Q: The target is a DUF4031 domain-containing protein, and the binder is an antibody Fv with a heavy chain (HC) and a light chain (LC), each numbered sequentially.

Target: MTVYIDPPTWPGHGRMWSHLVSDVSFEELHAFAARIGCPPRAFERDHYDVPEAHYADAVRAGAKEVGSKEIVRRITAAGLRRPKGRPAPSLPASTAPSASV

Starting Fv: VH: EVQLQESGPSLVKPSQTLSLTCSVTGDSISSNGWSWIRKFPGNKLEYMGYINENGLTIYHPSLKSRISITRDTSKNQHYLQLSSVTTEDTATYYCANNKLDYWGEGTLVTVSA VL: DIVLTQSPATLSVTPGDSVSLSCRASQSVSNSLHWYQQKSHESPRLLIKYASERASGIPSRFSGSGSGTDFTLSINSVETEDFGMYFCQQDFTYPVTFGGGTKLEIK

The predicted pose of the binder on its target:
């Protein structure tokens, strides 16, 4: 319910792509992406690029189909949006007050 | 420019744990994901697994019971541990970024009694 | 796991020859097929990504083609620095896998 995907209408590398996001955490997003076989090179700042051929796999695994505008709204509201040129979201590291790996 | 360098022992005895370090310069390891790859004698390459910029790890299914990839962002290093090694784990070990366009120099690890 | 089969295993040529190296996947990898060069005592070097896109700094004599299950790396007019191993790699379906390699050697 917290992982979202938009229709595979974005061209790139000679094929069409969707964006896969979480509105909860990057940990959830990475775990979901691994479950459906997304390669690590497909992660771009705040989303995974999912090729059209894998769109059905993502939906079957539980990603909610939404429009591209809702993708942006959801990750922005969750504080997970990382526009081009923004620092990486990995603050704080394991030395921070919160528990992390 | 990003540079990666593997380090660790070149000889490990069977049943021990192989431990390697990848040191990264020219970029922060918390800004990227990092992979480990090994090349066996005979030129067979195996993708072992990766750690992403959030610390999540994904391992090759055949290695999942023996492999651990970790990192220390304060030292800008990530690490490979492979437990219960056999002579079949003899290989040159590489670290790389997740896009596989920056590779370390590789380090040969021989597993021998 | 997706098996990538490279052929021939060894290709002996004279500098100036043009060659084609084959990579066949056991099931479709769409165009998520990448090519690497590895010279003796060096690390792998990315040549081609997504079947046909040259990586930064790669000479135009290298080109790639194919999609689905059949892929080709072409080297137009082989130069002496081109001898070495060539590997294909897919990341369409986890786990990431590599081909067995083609050795390009001087005749």

What is the site like?

A: It spans helices, strands and loops. The target offers charged side chains such as Arg15, Arg41 and Glu44, alongside the rings of His13, Trp17, His30 and Pro40. Every structure and outcome here is computed, and none is measured.

Q: Each design is compared with its parent, the best design so far. What does HC Asn54 to Asp do?

A: It ranks higher and becomes the parent. In CDR-H2, Asn54 rests against target His30 and hydrogen-bonds to it. Asp keeps both interactions, touches target Phe26 and forms a salt bridge with target Arg82. The likely benefit is a complementary charge added with almost no change in shape.

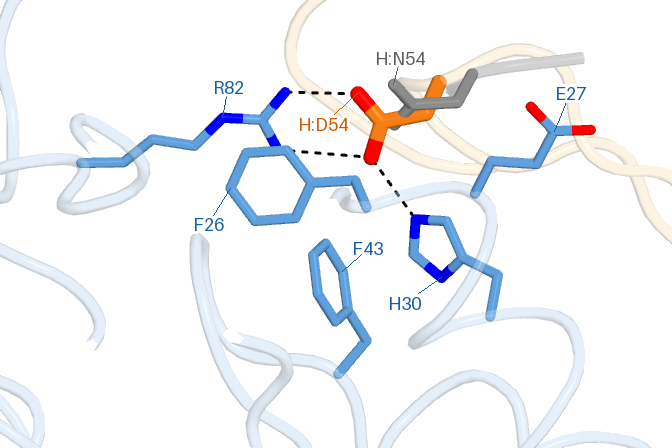
HC Asn54 to Asp near target Phe26, His30 and Arg82, with the old side chain gray, the new one orange and target residues blue. In every panel, a dashed line is a polar contact in that particular model; the text counts only contacts that most of the models share.

Q: What about LC Tyr50 to Asp with LC Tyr94 to His?

A: The pair ranks far lower. In the parent, Tyr50 in CDR-L2 lies against target His13 and Trp17, and Tyr94 in CDR-L3 against target Gly37. The variant cannot be placed reliably on the target. Losing broad aromatic surfaces may be the cause, but neither edit can be singled out.

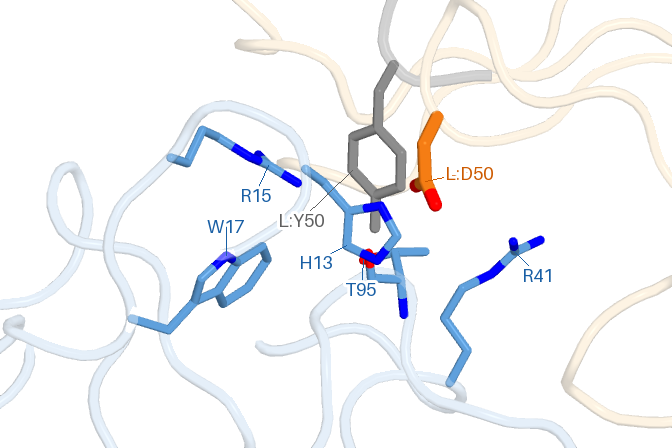
LC Tyr50 to Asp beside target His13, Arg15 and Trp17.

Q: And LC Thr93 to Ile?

A: The modelled interface improves, so Ile is kept. Thr93, in CDR-L3, has no consistent target contact, whereas Ile meets target Gly37. Its neighbor LC Tyr94 also gains a hydrogen bond to Gly37, backbone to backbone. The larger, nonpolar side chain may help seat the loop.

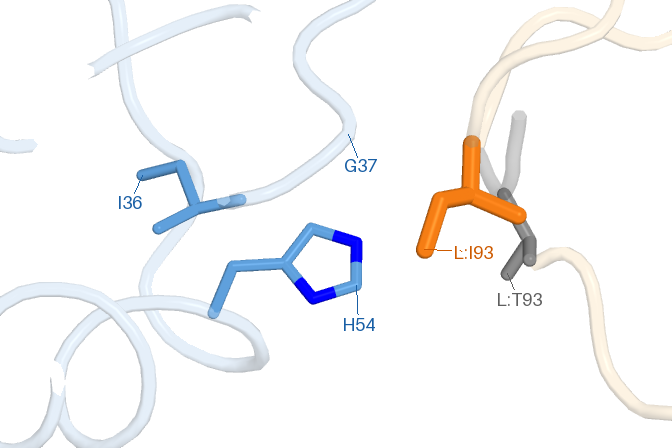
LC Thr93 to Ile near target Ile36, Gly37 and His54.

Q: How does LC Ser30 to Pro fare with LC Pro95 to Ser?

A: It comes out ahead in the prediction, and both edits carry forward. Ser30 in CDR-L1 gives up a hydrogen bond to target Arg15, and Pro only grazes Arg15 and Ala53. Position 95 in CDR-L3 makes no lasting contact either way.

Nearby, LC Phe92 gains contact with target Pro51, and LC Ile93 with target His54. However, Phe92 loses a backbone hydrogen bond to His54, and HC Asp54 leaves target Phe26. These mixed changes do not clearly explain the gain.

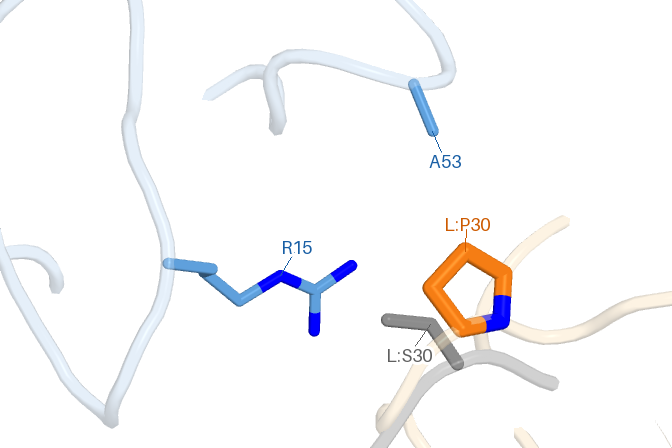
LC Ser30 to Pro beside target Arg15 and Ala53.

Q: What happens with HC Ile58 to Trp and LC Asp91 to Glu?

A: Predicted binding is much weaker. Ile58 in CDR-H2 only brushes target Ala34, while Asp91 in CDR-L3 sits against target Pro39 and Arg41 and forms a salt bridge with the latter. No dependable pose emerges for the variant. Glu keeps the charge, so its extra length, the bulk of Trp, or both may be at fault.

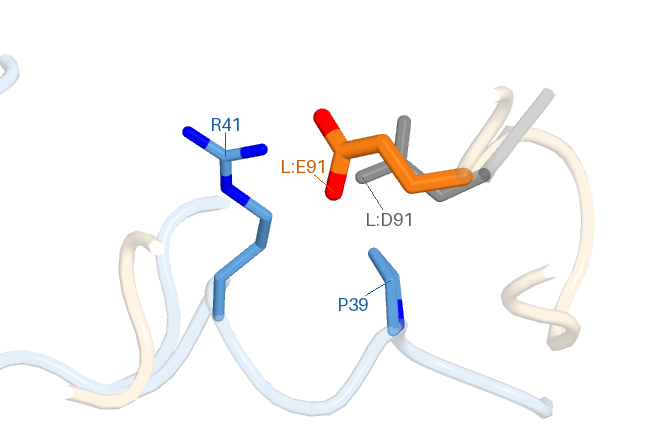
LC Asp91 to Glu beside target Pro39 and Arg41.

Q: What does LC Asn31 to Ser do?

A: This design ranks lower. Asn31 in CDR-L1 lies against target Arg15 and hydrogen-bonds to both Arg15 and the backbone of target His13. Ser retains only the bond to Arg15, probably because it is too short to span the two.

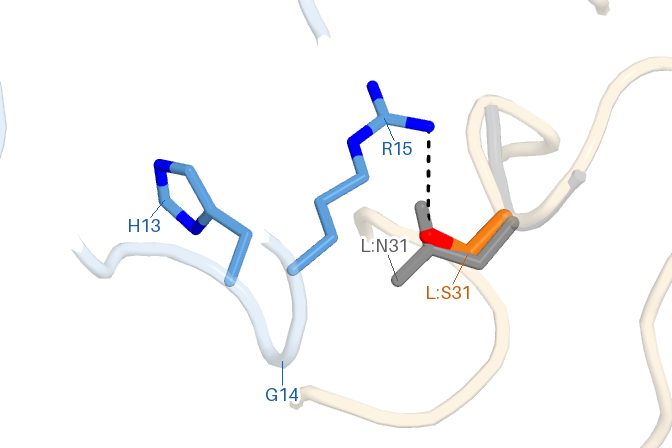
LC Asn31 to Ser near target His13, Gly14 and Arg15.

Q: And LC Pro30 to Asp together with LC Asn31 to Ser?

A: The combination is computed to be favorable and becomes the parent. Where Pro made glancing contact, Asp30 forms a salt bridge with target Arg15 and rests on target Ala53. Ser31 touches Arg15 without Asn's hydrogen bonds. Elsewhere, LC His34 gains a hydrogen bond to target Arg41, and LC Tyr94 one to the backbone of target Arg35, while several packing contacts shift.

Since Ser31 alone ranks lower, the gain points to Asp30, plausibly through its charge. Whether Ser31 helps beside it is unknown.

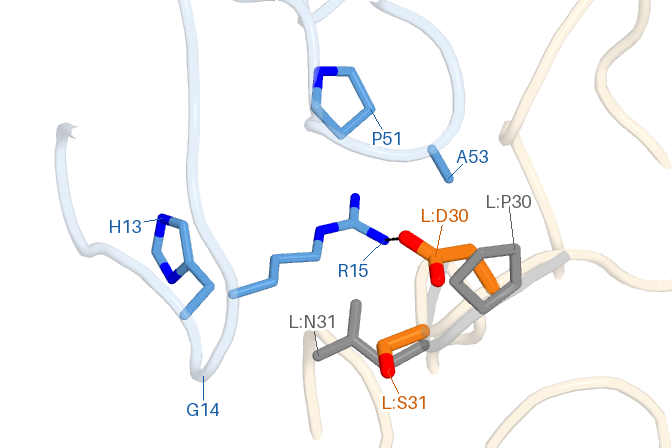
LC Pro30 to Asp and LC Asn31 to Ser near target His13, Arg15 and Ala53.

Q: How about LC Asp91 to Pro?

A: It falls far behind in the prediction. Pro cannot make Asp's salt bridge with target Arg41, and the complex has no reliable arrangement. This single edit shows that the position matters, though proline may distort the loop as well as remove the charge.

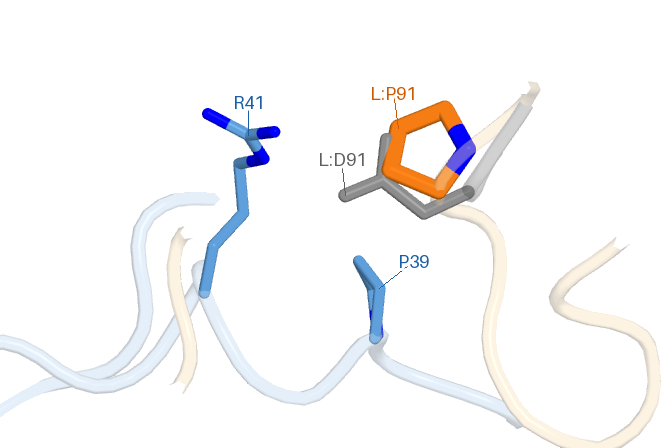
LC Asp91 to Pro, laid onto the parent's pose, with target Pro39 and Arg41.

Q: What of HC Asn52 to Tyr with LC Asp91 to Gln?

A: The modelled interface deteriorates sharply. Asn52 in CDR-H2 hydrogen-bonds to target His30, and Tyr may be too large for that role. Gln can hydrogen-bond but offers target Arg41 no negative charge. With the new pose uncertain, either could be responsible.

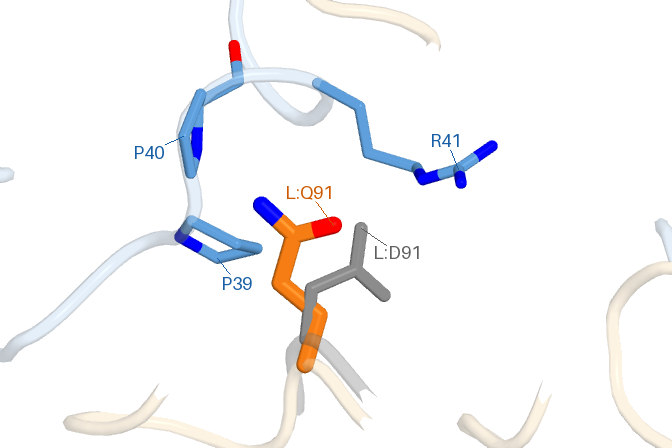
LC Asp91 to Gln, laid onto the parent's pose, with target Pro39, Pro40 and Arg41.

Q: And LC Tyr50 to Arg with LC Asp91 to Trp?

A: That is computed to be strongly unfavorable. The parent's Tyr50 lies against target His13, Arg15 and Trp17, so Arg would bring like charges together. Trp would replace the acidic partner of target Arg41 with a bulky ring. Both explanations are inferences, as the variant has no trustworthy pose.

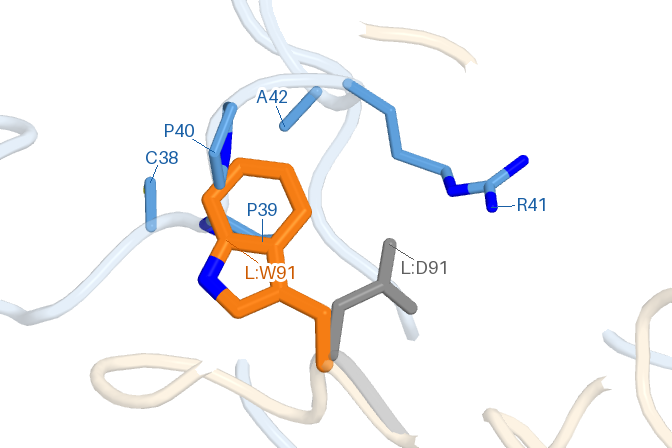
LC Asp91 to Trp, laid onto the parent's pose, with target Pro39, Pro40 and Arg41.

Q: What does LC Glu53 to Tyr change?

A: The ranking is about level, and the parent stays. Glu53 in CDR-L2 hydrogen-bonds to target His13. Tyr instead leans on His13 and bonds to the backbone of target Gly14, while LC Lys49 also reaches His13. It looks like an even trade.

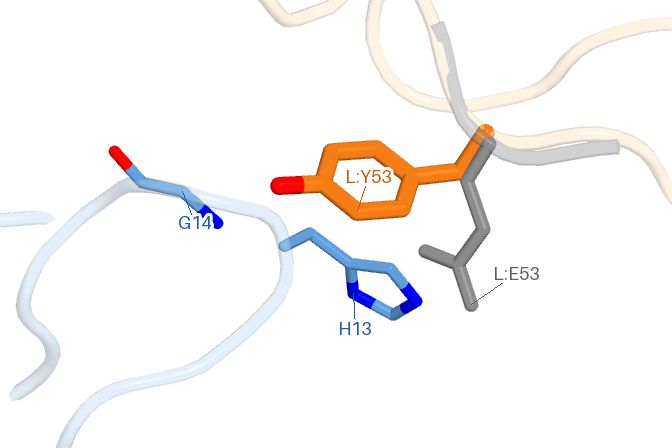
LC Glu53 to Tyr beside target His13 and Gly14.

Q: How does HC Asp54 to Glu compare?

A: Predicted binding is weaker. Glu keeps the salt bridge with target Arg82 and touches target Phe26 and His30, but loses the hydrogen bond to His30. LC Tyr94 also loses its bond to target Arg35. Despite some new packing elsewhere, the extra methylene seems to spoil a geometry that lets Asp serve two partners.

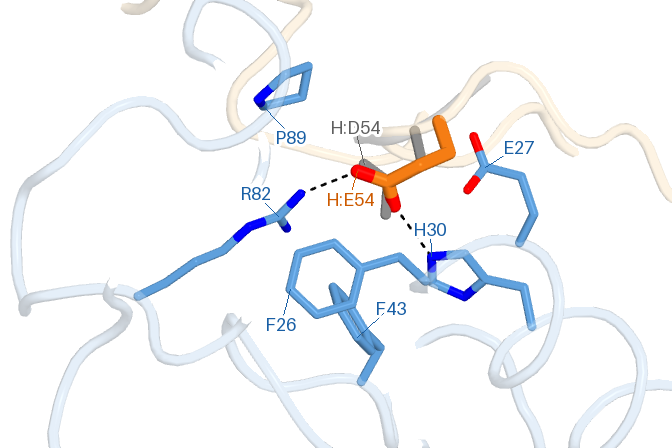
HC Asp54 to Glu near target Phe26, His30 and Arg82.

Q: What about HC Glu53 to Phe with LC Asp91 to Ser?

A: This ranks far below the parent. There, Glu53 in CDR-H2 touches target Phe43 and pairs with target Arg82, while Asp91 pairs with target Arg41. The variant's placement is unresolved, but removing both salt bridges is a plausible cause.

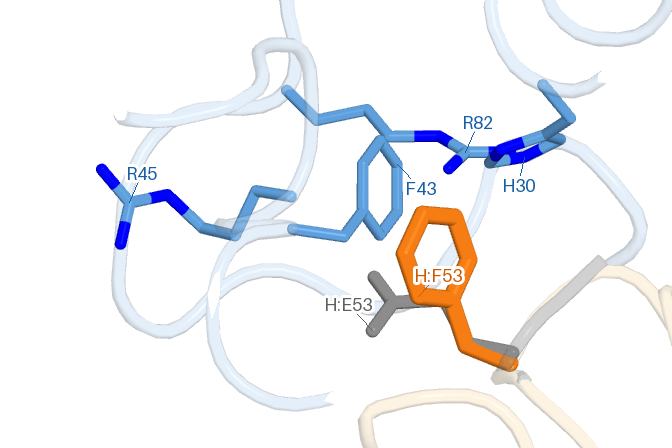
HC Glu53 to Phe, laid onto the parent's pose, with target Phe43, Arg45 and Arg82.

Q: And HC Glu53 to Gln with HC Asp54 to Asn?

A: The design comes out behind in the prediction. Gln still touches target Phe43, and Asn still touches and hydrogen-bonds to target His30, but both salt bridges to target Arg82 vanish. So does the bond from LC Tyr94 to target Arg35. Because amides closely mimic the acids' shapes, this suggests that charge matters here, without showing which acid matters more.

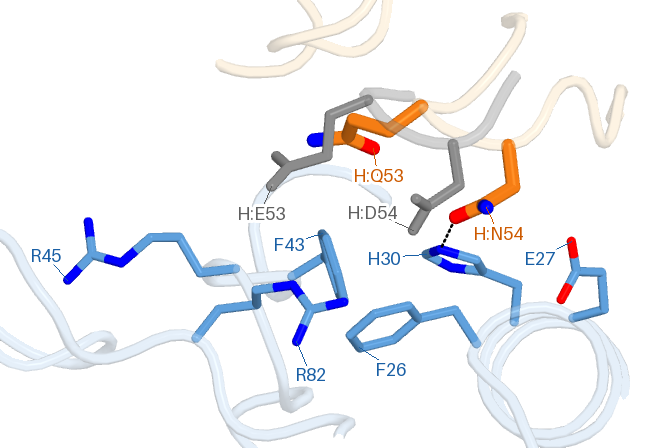
HC Glu53 to Gln and HC Asp54 to Asn near target His30, Phe43 and Arg82.

Q: What does HC Ser30 to Leu do?

A: Predicted binding is essentially unchanged, and the edit is not kept. Neither side chain at this CDR-H1 position holds a target contact, so Leu probably has little to bury itself against. LC Glu53 gains some packing against target His13, to no evident benefit.

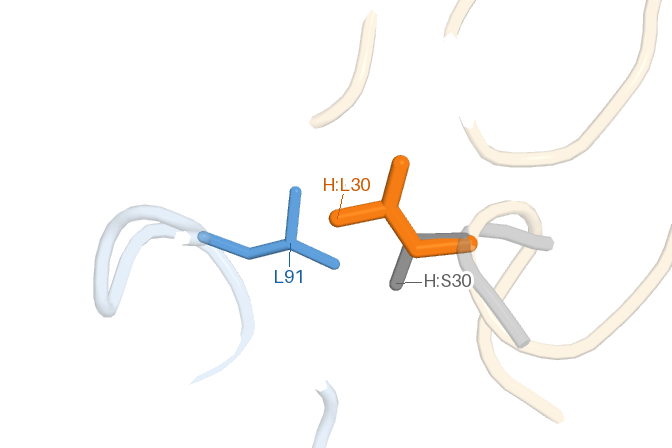
HC Ser30 to Leu, shown with target Leu91.

Q: How about LC Ser32 to Asn with LC Asp91 to Ser?

A: The pair ranks much lower. Ser32 in CDR-L1 hydrogen-bonds to target Arg15, and the larger Asn may fit poorly, while Ser91 cannot form a salt bridge with target Arg41. The modelled complex is too uncertain to show new contacts, and the two effects cannot be separated.

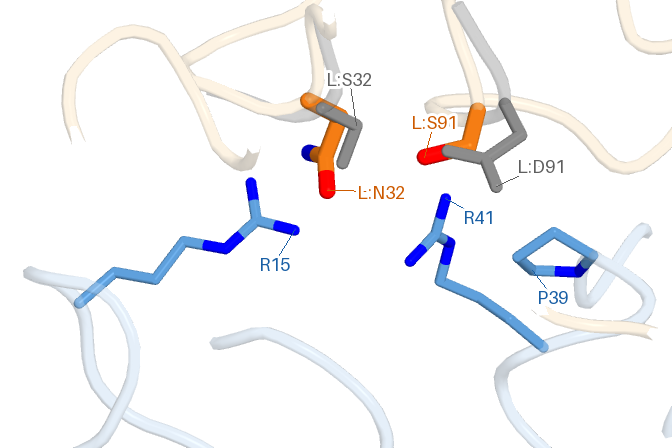
LC Ser32 to Asn and LC Asp91 to Ser, laid onto the parent's pose, with target Arg15, Pro39 and Arg41.

Q: Which design ranks highest overall?

A: The one combining HC Asn54 to Asp with LC Ser30 to Asp (by way of Pro), LC Asn31 to Ser, LC Thr93 to Ile and LC Pro95 to Ser. It ranks far above the start, and its interface is predicted with confidence.

Final Fv: VH: EVQLQESGPSLVKPSQTLSLTCSVTGDSISSNGWSWIRKFPGNKLEYMGYINEDGLTIYHPSLKSRISITRDTSKNQHYLQLSSVTTEDTATYYCANNKLDYWGEGTLVTVSA VL: DIVLTQSPATLSVTPGDSVSLSCRASQSVDSSLHWYQQKSHESPRLLIKYASERASGIPSRFSGSGSGTDFTLSINSVETEDFGMYFCQQDFIYSVTFGGGTKLEIK

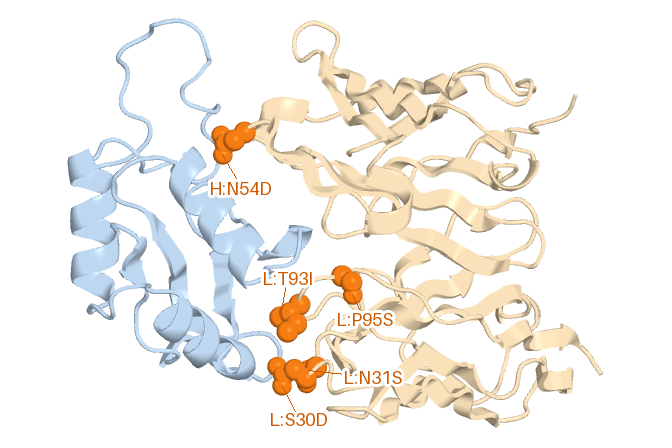
The whole final complex, with the target pale blue, the binder pale orange and side chains that differ from the start as orange spheres.

Q: What does this target want from a binder?

A: The predictions favor acids facing its arginines: LC Asp91 at target Arg41, LC Asp30 at target Arg15, and HC Glu53 and Asp54 at target Arg82. Length counts too, since Asp at HC 54 also hydrogen-bonds to target His30 and outranks Glu.

Around those charges, they favor nonpolar Ile at LC 93. The best model also keeps LC Tyr50 against target His13, Arg15 and Trp17, and LC Tyr94 along target Arg35 to Gly37, though neither tyrosine is edited alone. LC 53 tolerates Tyr and HC 30 tolerates Leu, without gain.

They argue against neutralizing the CDR-H2 acid pair, shortening LC Asn31 without Asp30 beside it, and above all replacing LC Asp91. Every design lacking that Asp ranks far lower, although only Pro is tested there by itself.